# Molecular recognition of HypA by a minibinder

The target was the hydrogenase maturation factor HypA from Actinomycetes.

Target sequence: MHELGITQGIAEAVLDAVADARVTCVHLEIGRLSGVVADSVRFCFDLVAEGTALEGARLEIAEPAGWGACRDCGNEFDVTGPIALCRCGGGDVAVLAGRELRIRSVEVE

Starting binder sequence: VLLFLAAEAFYRRFRRERRRLREERGEIPVARPYRENGRRYLEIGFPINLEDYDEEADKFLLFYLVMKRALA

Structure prediction before any mutation:
């Protein structure tokens, strides 16, 4: 389950960035097409935060939907899976959103 | 006890290697403070690179964290 290592890495990066500040909330972006399951990260966060300055902090996760544009006809549509097919039959689709995987910000006291 | 210590040692080595690779790529967390609605925030432009994470290393991490909680 690679979400555990990812979540631990997020915690490490936050702790490196905040020095002595108390963290009350961590804001993440995990797009629907990222390959990372947001609910798994939420579960892992409680475990990795225990005993650190992040213990008790809230975890807020934005999950941008997949969005693509067909390069053949220009049609834009929701992308929900690993294979995107345009209504026109084209498979050459640019993914415009949904692959986000990053720490956005943290709220501190 | 011995398995717990071995898992911890393995994870620390993995963590050091991950940090080294991030530094080599210039992926260092940088925080920019800002305020919004009376609350203080730190903007962190830190990308998460899936290639830095190994599923096998996660098994050792899980064991370490579970044992640490059980010994608390």
């Amino acid at each position: 389950m690679h979400e555990l290592g990812i979540t631990q890495g997020i915690a490490e990066a936050v702790l490196d960035a905040v020095a002595d500040a108390r963290v009350t909330c961590v804001h993440l972006e995990i797009g629907r097409l990222s390959g990372v399951v947001a609910d798994s990260v939420r579960f892992c966060f409680d475990l990795v935060a225990e005993g650190t300055a992040l213990e008790g902090a809230r975890l807020e996760i934005a999950e941008p939907a997949g969005w693509g544009a067909c390069r053949d006809c220009g049609n834009e549509f929701d992308v929900t899976g690993p294979i995107a097919l345009c209504r026109c039959g084209g498979g050459d689709v640019a993914v415009l959103a949904g692959r986000e995987l990053r720490i956005r910000s943290v709220e501190v006291e | 006890v011995l398995l717990f210590l071995a898992a911890e040692a393995f994870y620390r080595r993995f963590r050091r290697e991950r940090r080294r690779l991030r530094e080599e790529r210039g992926e260092i967390p940088v925080a920019r403070p800002y305020r919004e609605n009376g609350r203080r925030y730190l903007e962190i432009g830190f990308p998460i690179n899936l290639e830095d994470y190994d599923e096998e290393a996660d098994k050792f991490l899980l064991f370490y964290l579970v044992m640490k909680r059980a010994l608390a």

All structures described here were computed models of binder and target, and all binding outcomes were predictions, not measurements.

## The binder's loops and neighboring elements

The first mutant combined I44V, in a binder loop, with L65I, in the second helix. The starting binder could not be placed reliably on HypA, so neither original residue had assignable contacts. Predicted binding was weaker. The placement remained uncertain, leaving no structural explanation, and the starting binder stayed on as the parent sequence.

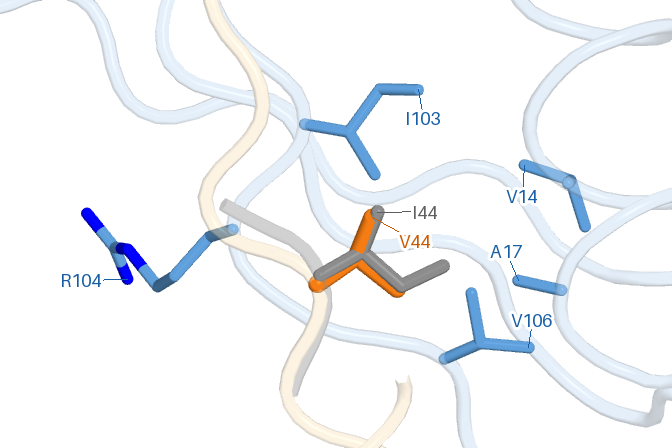
Binder mutation I44V, with the old side chain in gray, the new one in orange, and target residues V14, A17, I103, R104 and V106 in blue. Here and below, any dashes link polar atoms that lie close in one sampled model; the text follows the consensus of the predictions, so the two can differ.

L65I was next paired with L50S, which put a small polar side chain in place of a loop leucine with no established partners. The pair was predicted to be tolerated, without benefit, and was not kept. Since the binding mode was still undefined, this said little about the value of L50 in a formed interface.

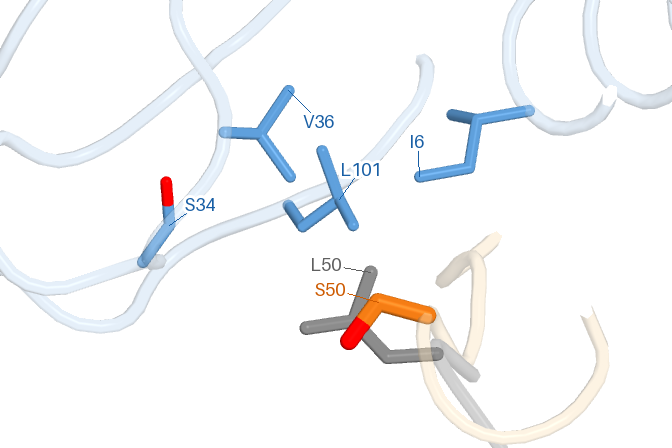
Binder mutation L50S with target residues I6, S34, V36 and L101.

R40M removed a charge from the binder's second strand, while I44Y introduced an aromatic ring into the following loop. The contacts of both old residues were unknown. The calculation disfavored this mutant, and again gave no dependable complex from which to infer a cause.

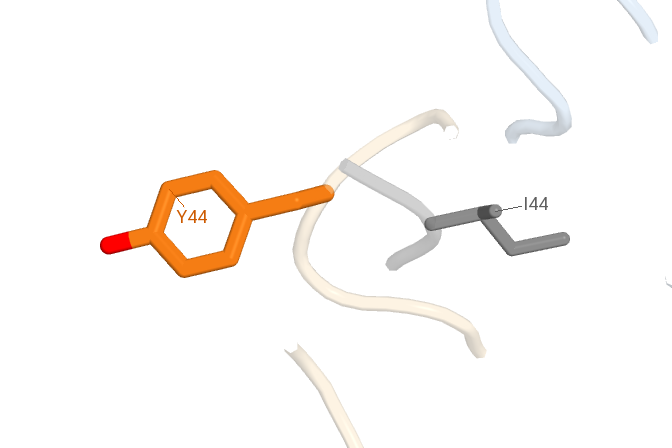
Binder mutation I44Y, with the old binder superimposed on the new pose and no target residue near enough to draw.

E43T in the second strand and F46N in the third replaced an acidic and an aromatic residue, both without assigned contacts, with smaller, neutral polar ones. Together they were expected to hurt. Loss of hydrophobic surface may have mattered, but the model was too uncertain to show it.

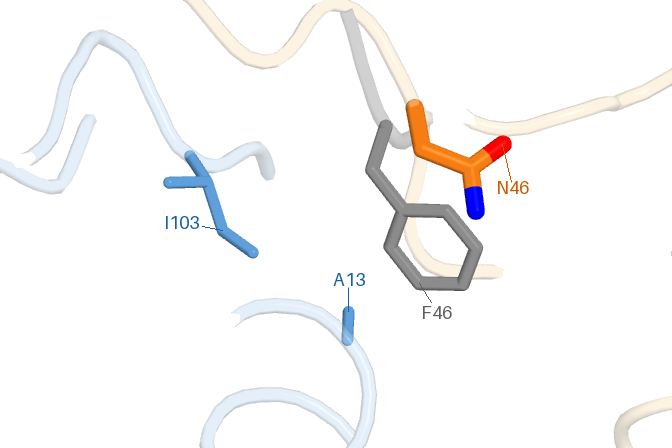
Binder mutation F46N with target residues A13 and I103.

Another mutant joined the loop mutation Y53R to L65M in the second helix, again at sites whose partners were undefined. It was a poorer predicted binder. No trustworthy orientation emerged to explain why, and the parent sequence remained unchanged.

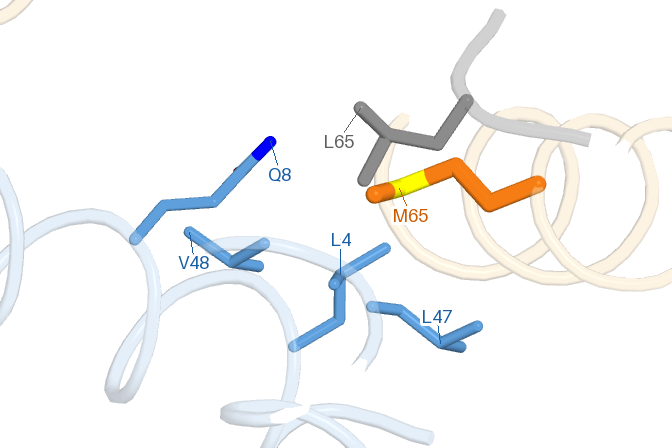
Binder mutation L65M with target residues L4, Q8, L47 and V48.

## The edge of the target's sheet

R15K exchanged one basic residue for another in the binder's first helix, and G45N added a side chain in its third strand. Neither R15 nor G45 had a known partner. The combination was predicted to be advantageous and became the parent sequence. A well-defined complex now appeared, in which K15 lay against target E12 and the backbone of N45 hydrogen-bonded to the backbone of target I103 and R104. Replacing a flexible glycine may have steadied the strand for pairing with the target's sheet, although the two mutations were not tested separately.

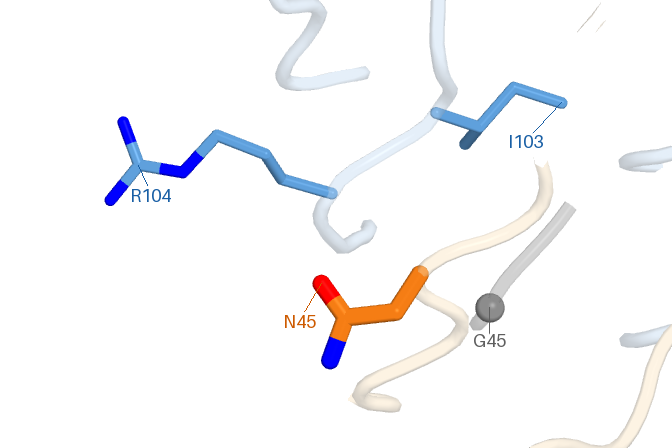
Binder mutation G45N with target residues I103 and R104.

L42V and L61V shortened two binder leucines. In the second strand, L42 had touched target V18, V106 and V108, while L61, in the second helix, had met target L4 and Q8. Predicted binding was essentially unchanged, and the parent sequence was retained. V42 lost target V18 but preserved the backbone hydrogen bonding to V106, and V61 reached only L4. New contacts from the first helix to target G5 and Q8 may have offset the reduced packing.

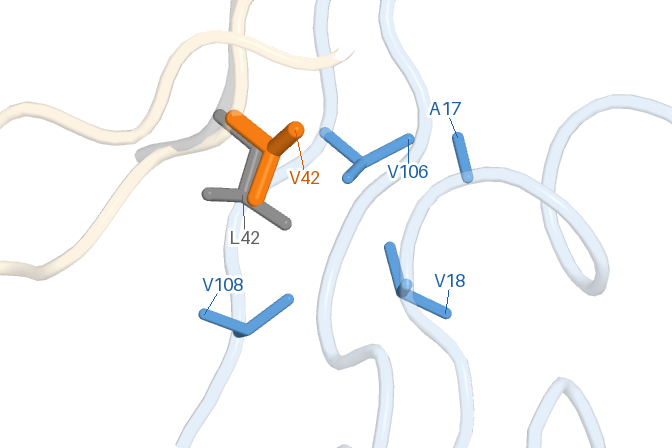
Binder mutation L42V with target residues A17, V18, V106 and V108.

The reversion K15R was combined with I44L. K15 had rested on target E12, and I44 had packed against target A17, I103 and V106 while pairing with the backbone of R104. These mutations were predicted to be tolerated but were not adopted. R15 still met E12, and L44 kept the old contacts except V106, suggesting that either aliphatic isomer could occupy this site.

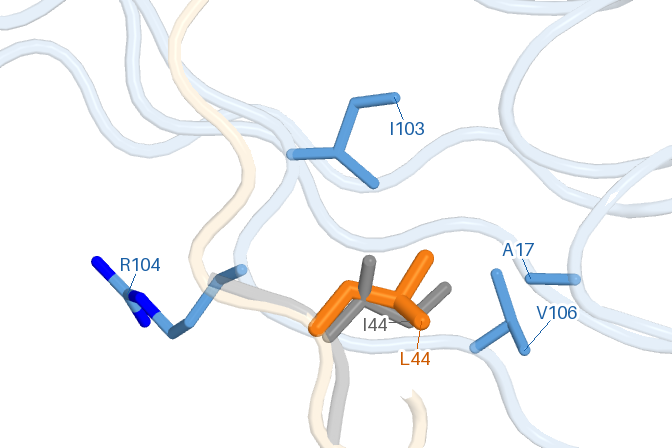
Binder mutation I44L with target residues A17, I103, R104 and V106.

I44Y and D58Y placed tyrosines at two chemically different sites. I44 had occupied the hydrophobic patch just described, whereas D58, in the second helix, had touched target M1, H2 and L4 and hydrogen-bonded to the backbone of H2 and G5. The pair was predicted to be severely damaging, and the binder lost its defined placement. A ring might have crowded the patch, or the target's N-terminus might have needed the aspartate, since carboxylates suit the exposed backbone NH groups at the start of a helix.

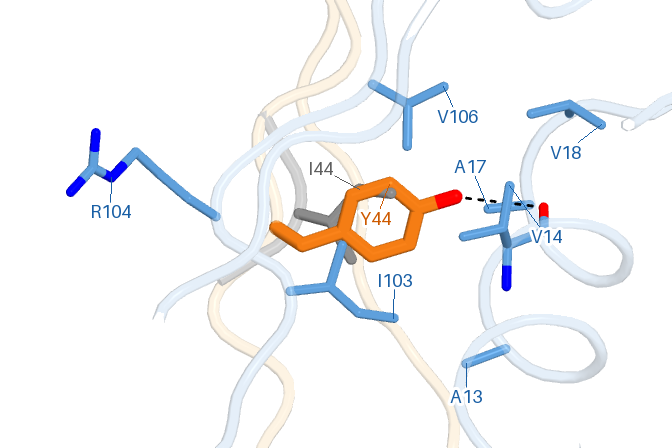
Binder mutation I44Y with target residues A13, V14, A17, V18, I103, R104 and V106.

## The target's helices and N-terminus

K15Y and R22N removed two positive charges from the binder's first helix. K15 had contacted target E12, while R22 had only grazed target G9, A13 and D16. The calculation showed no clear preference, so the parent sequence stood. Y15 still packed against E12, and N22 had no persistent partner, suggesting that neither charge was essential in this setting.

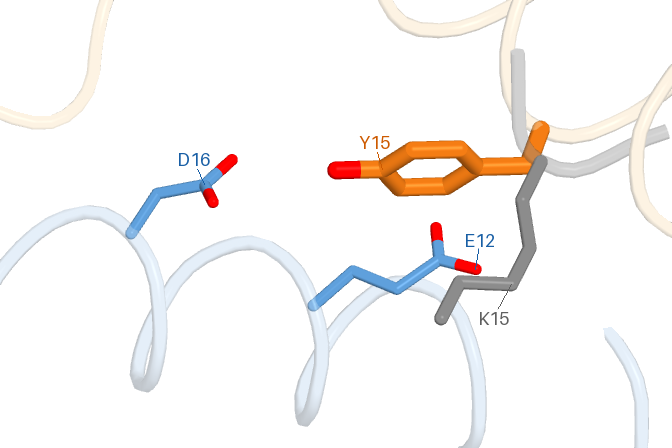
Binder mutation K15Y with target residues E12 and D16.

R18M changed a first-helix arginine that had formed a salt bridge with target E12, and D58P changed the aspartate at the target's N-terminus. Predicted binding weakened, and the complex could no longer be modeled with confidence. Proline cannot reproduce the carboxylate's hydrogen bonds and can distort a helix. Both mutants lacking D58 had thus lost their placement, which pointed to an anchoring role, though each carried a second mutation.

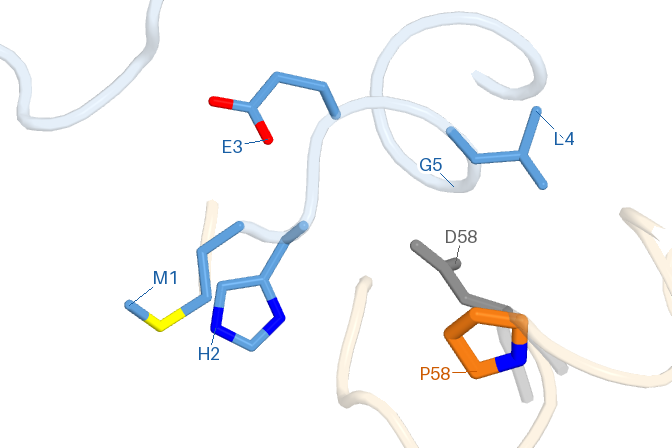
Binder mutation D58P with target residues M1, H2, E3, L4 and G5.

In the second helix, E55R and K68R altered residues that had made only glancing contact with target H2 and E50, respectively. The mutant was expected neither to help nor to hurt and was set aside. R55 packed against H2, R68 hydrogen-bonded to the backbone of E50, and binder R69 reached target L47. These additions may have been too peripheral to matter.

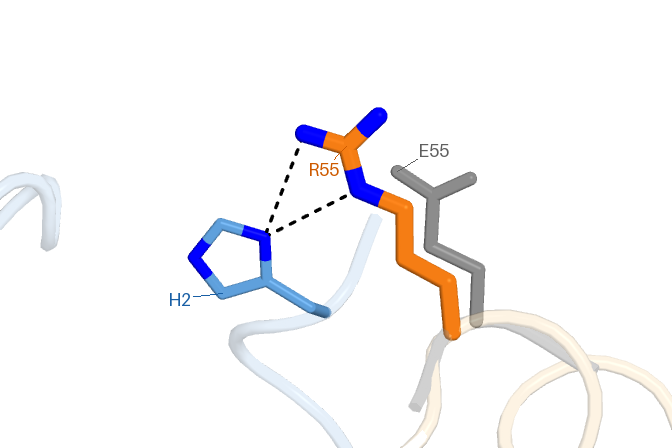
Binder mutation E55R with target residue H2.

## Side chains along the paired strands

R40N and I48M lay at opposite ends of the binder's strand-pairing segment. R40 had packed against and hydrogen-bonded to target V108 and E109, and the loop residue I48 had nestled among target I10, L101 and I103. Predicted binding stayed about level, and neither mutation was carried forward. N40 retained only its backbone pairing with V108. M48 kept the isoleucine's contacts and added target G9, while nearby binder L50 traded target V36 and L101 for H2. The preserved backbone pairing at both ends probably accounted for the tolerance.

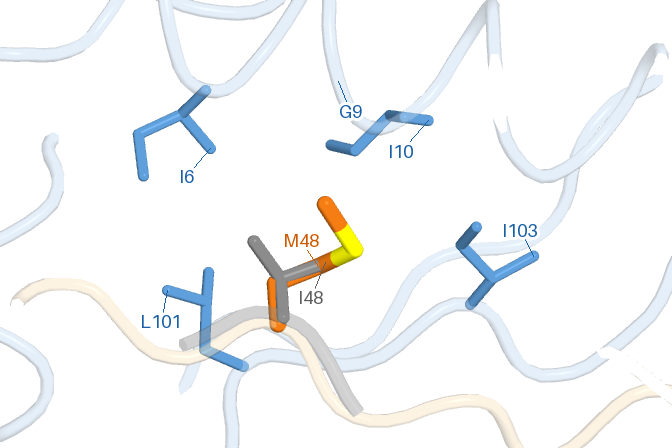
Binder mutation I48M with target residues I6, G9, I10, L101 and I103.

I44L was then tried with P47I. I44 had contacted target A17, I103, R104 and V106, while P47, in the third strand, had scarcely reached target L101 and R102. This mutant was strongly favored by the calculation and became the parent sequence. L44 again gave up V106, and I47 packed against target E100 and R102. In the first helix, F14 gained target G5 and Q8, while Y11 lost a hydrogen bond to Q8 and R18 its salt bridge to E12.

Because I44L had brought no gain alongside K15R, P47I was the likelier contributor, though it was never tested alone. Beta-branched isoleucine suits a strand much better than proline and can lie against the aliphatic stems of charged side chains.

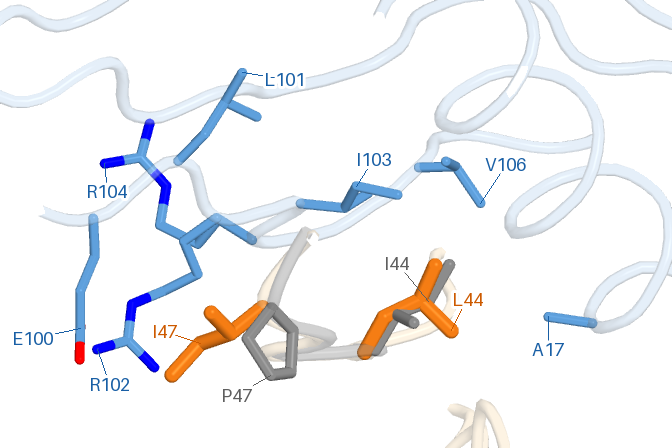
Binder mutations I44L and P47I with target residues A17, E100, L101, R102, I103, R104 and V106.

Y11F removed a hydroxyl from a first-helix residue resting on target Q8, and L42Y enlarged the side chain facing target V18, V106 and V108. Predicted binding was stronger, and both mutations entered the parent sequence. Each new residue kept its predecessor's partners. Elsewhere, binder R19 formed a salt bridge with target E12, and binder A31 met target A17. The ring of Y42 may have covered the valines more fully, and the hydroxyl of Y11, no longer bonded to Q8, may have been dispensable, but their contributions could not be separated.

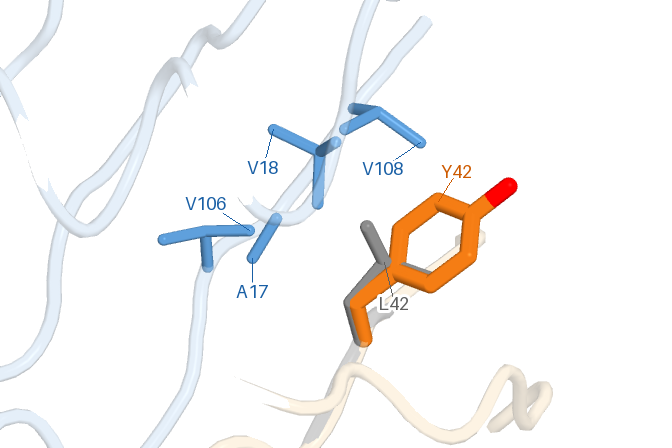
Binder mutation L42Y with target residues A17, V18, V106 and V108.

## The binder's second strand and its helices

Y41M and L61M introduced methionines where Y41, in the second strand, had touched target E107 and L61 had touched target L4. The result was a much poorer predicted binder, which was discarded. Both methionines kept those contacts, and M41 added target V106. However, binder F11 and F14 lost their packing on the target's first helix, and binder E23 came close to the like-charged target D16. A shift in how the helices met may therefore have caused the loss.

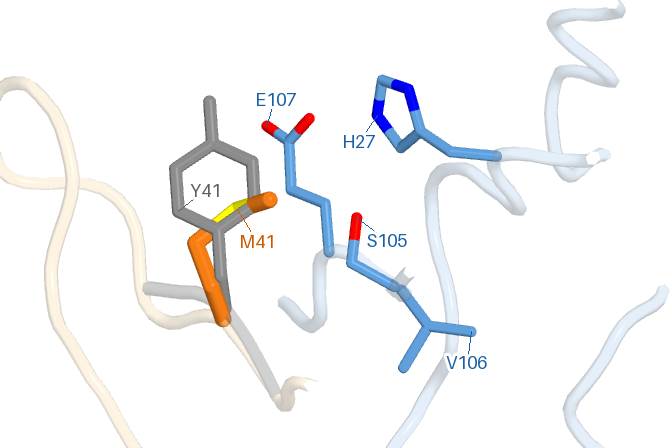
Binder mutation Y41M with target residues H27, S105, V106 and E107.

K15R and K68R replaced a lysine lying against target E12 and another just brushing target E50. The calculation strongly disfavored the pair, although each mutation had appeared in a tolerated mutant of an earlier parent sequence. R15 kept its contact, and R68 hydrogen-bonded to the backbone of E50. The salt bridge to target E12 passed from binder R19 to R18, and binder F14 again lost target G5 and Q8. That lost packing offered a possible explanation, and the lysines were retained.

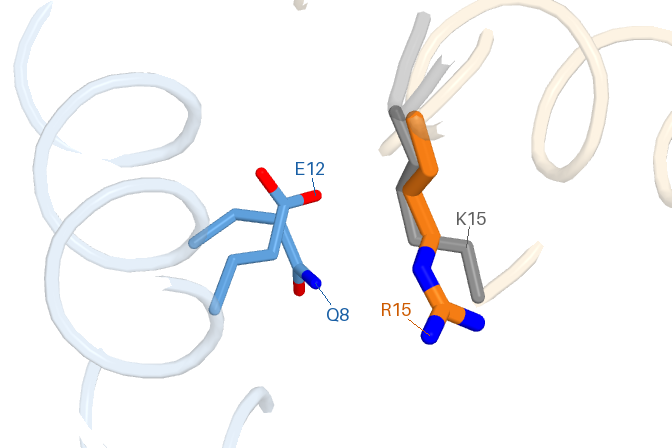
Binder mutation K15R with target residues Q8 and E12.

Y41M was also combined with A57D, in the second helix. Y41 had rested on target E107, whereas A57 had made no lasting target contact. This pair was predicted to be advantageous and was kept. M41 again touched target V106 and E107, while D57 had no steady partner, so contacts did not explain any part it played. The contrast with the other Y41M mutant implicated L61M in that loss, although a compensating effect of A57D could not be excluded.

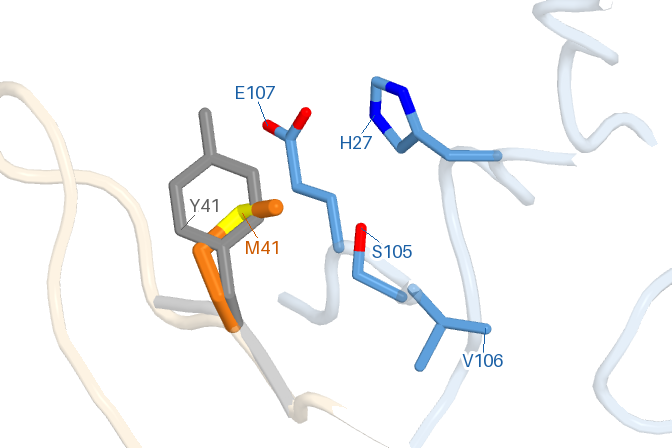
Binder mutation Y41M, here in the mutant carrying A57D, with target residues H27, S105, V106 and E107.

## The interface as a whole

The best design carried Y11F, R15K, Y41M, L42Y, I44L, G45N, P47I and A57D. It had a confidently modeled interface and was a far better predicted binder than the starting sequence.

Final binder sequence: VLLFLAAEAFFRRFKRERRRLREERGEIPVARPYRENGRRMYELNFIINLEDYDEEDDKFLLFYLVMKRALA

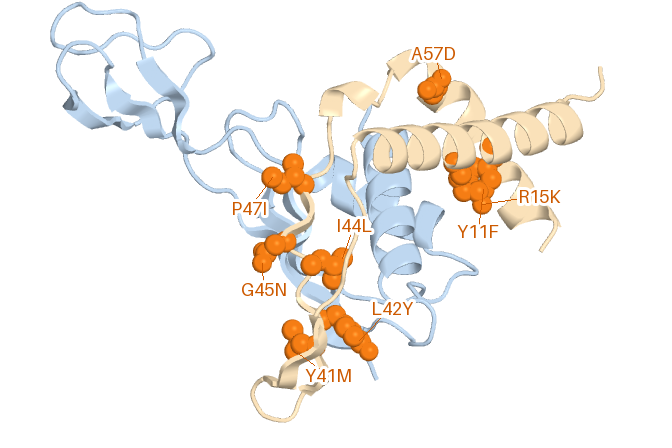
The whole final complex, with the target in pale blue, the binder in pale orange, and side chains that differ from the start as orange spheres.

The predictions favored a binder that extended HypA's sheet, with backbone hydrogen bonds from binder positions 40, 42, 44, 45, 46 and 48 to the target segment from L101 to V108. Gains accompanied the replacement of glycine at 45 by asparagine and of proline at 47 by isoleucine. Hydrophobic side chains backed this pairing: tyrosine or an aliphatic residue at 42 against target V18, V106 and V108, leucine or isoleucine at 44 against A17 and I103, and isoleucine or methionine at 48 against I10, L101 and I103. Binder F46, L50 and Y53 continued that surface along the target's first helix.

On the helical side, the predictions favored aspartate at binder position 58 beside the target's N-terminal backbone, leucine at 61 against target L4 (valine was tolerated earlier), and aromatic rings at 11 and 14 against target Q8. Binder R19, R39 and R69 added salt bridges to target D16, E107 and E50, respectively. With the caution that all mutations came in pairs, the calculations argued against tyrosine at 44, loss of D58, methionine at 61, arginines at both 15 and 68, and changes that drew binder F14 away from the target helix.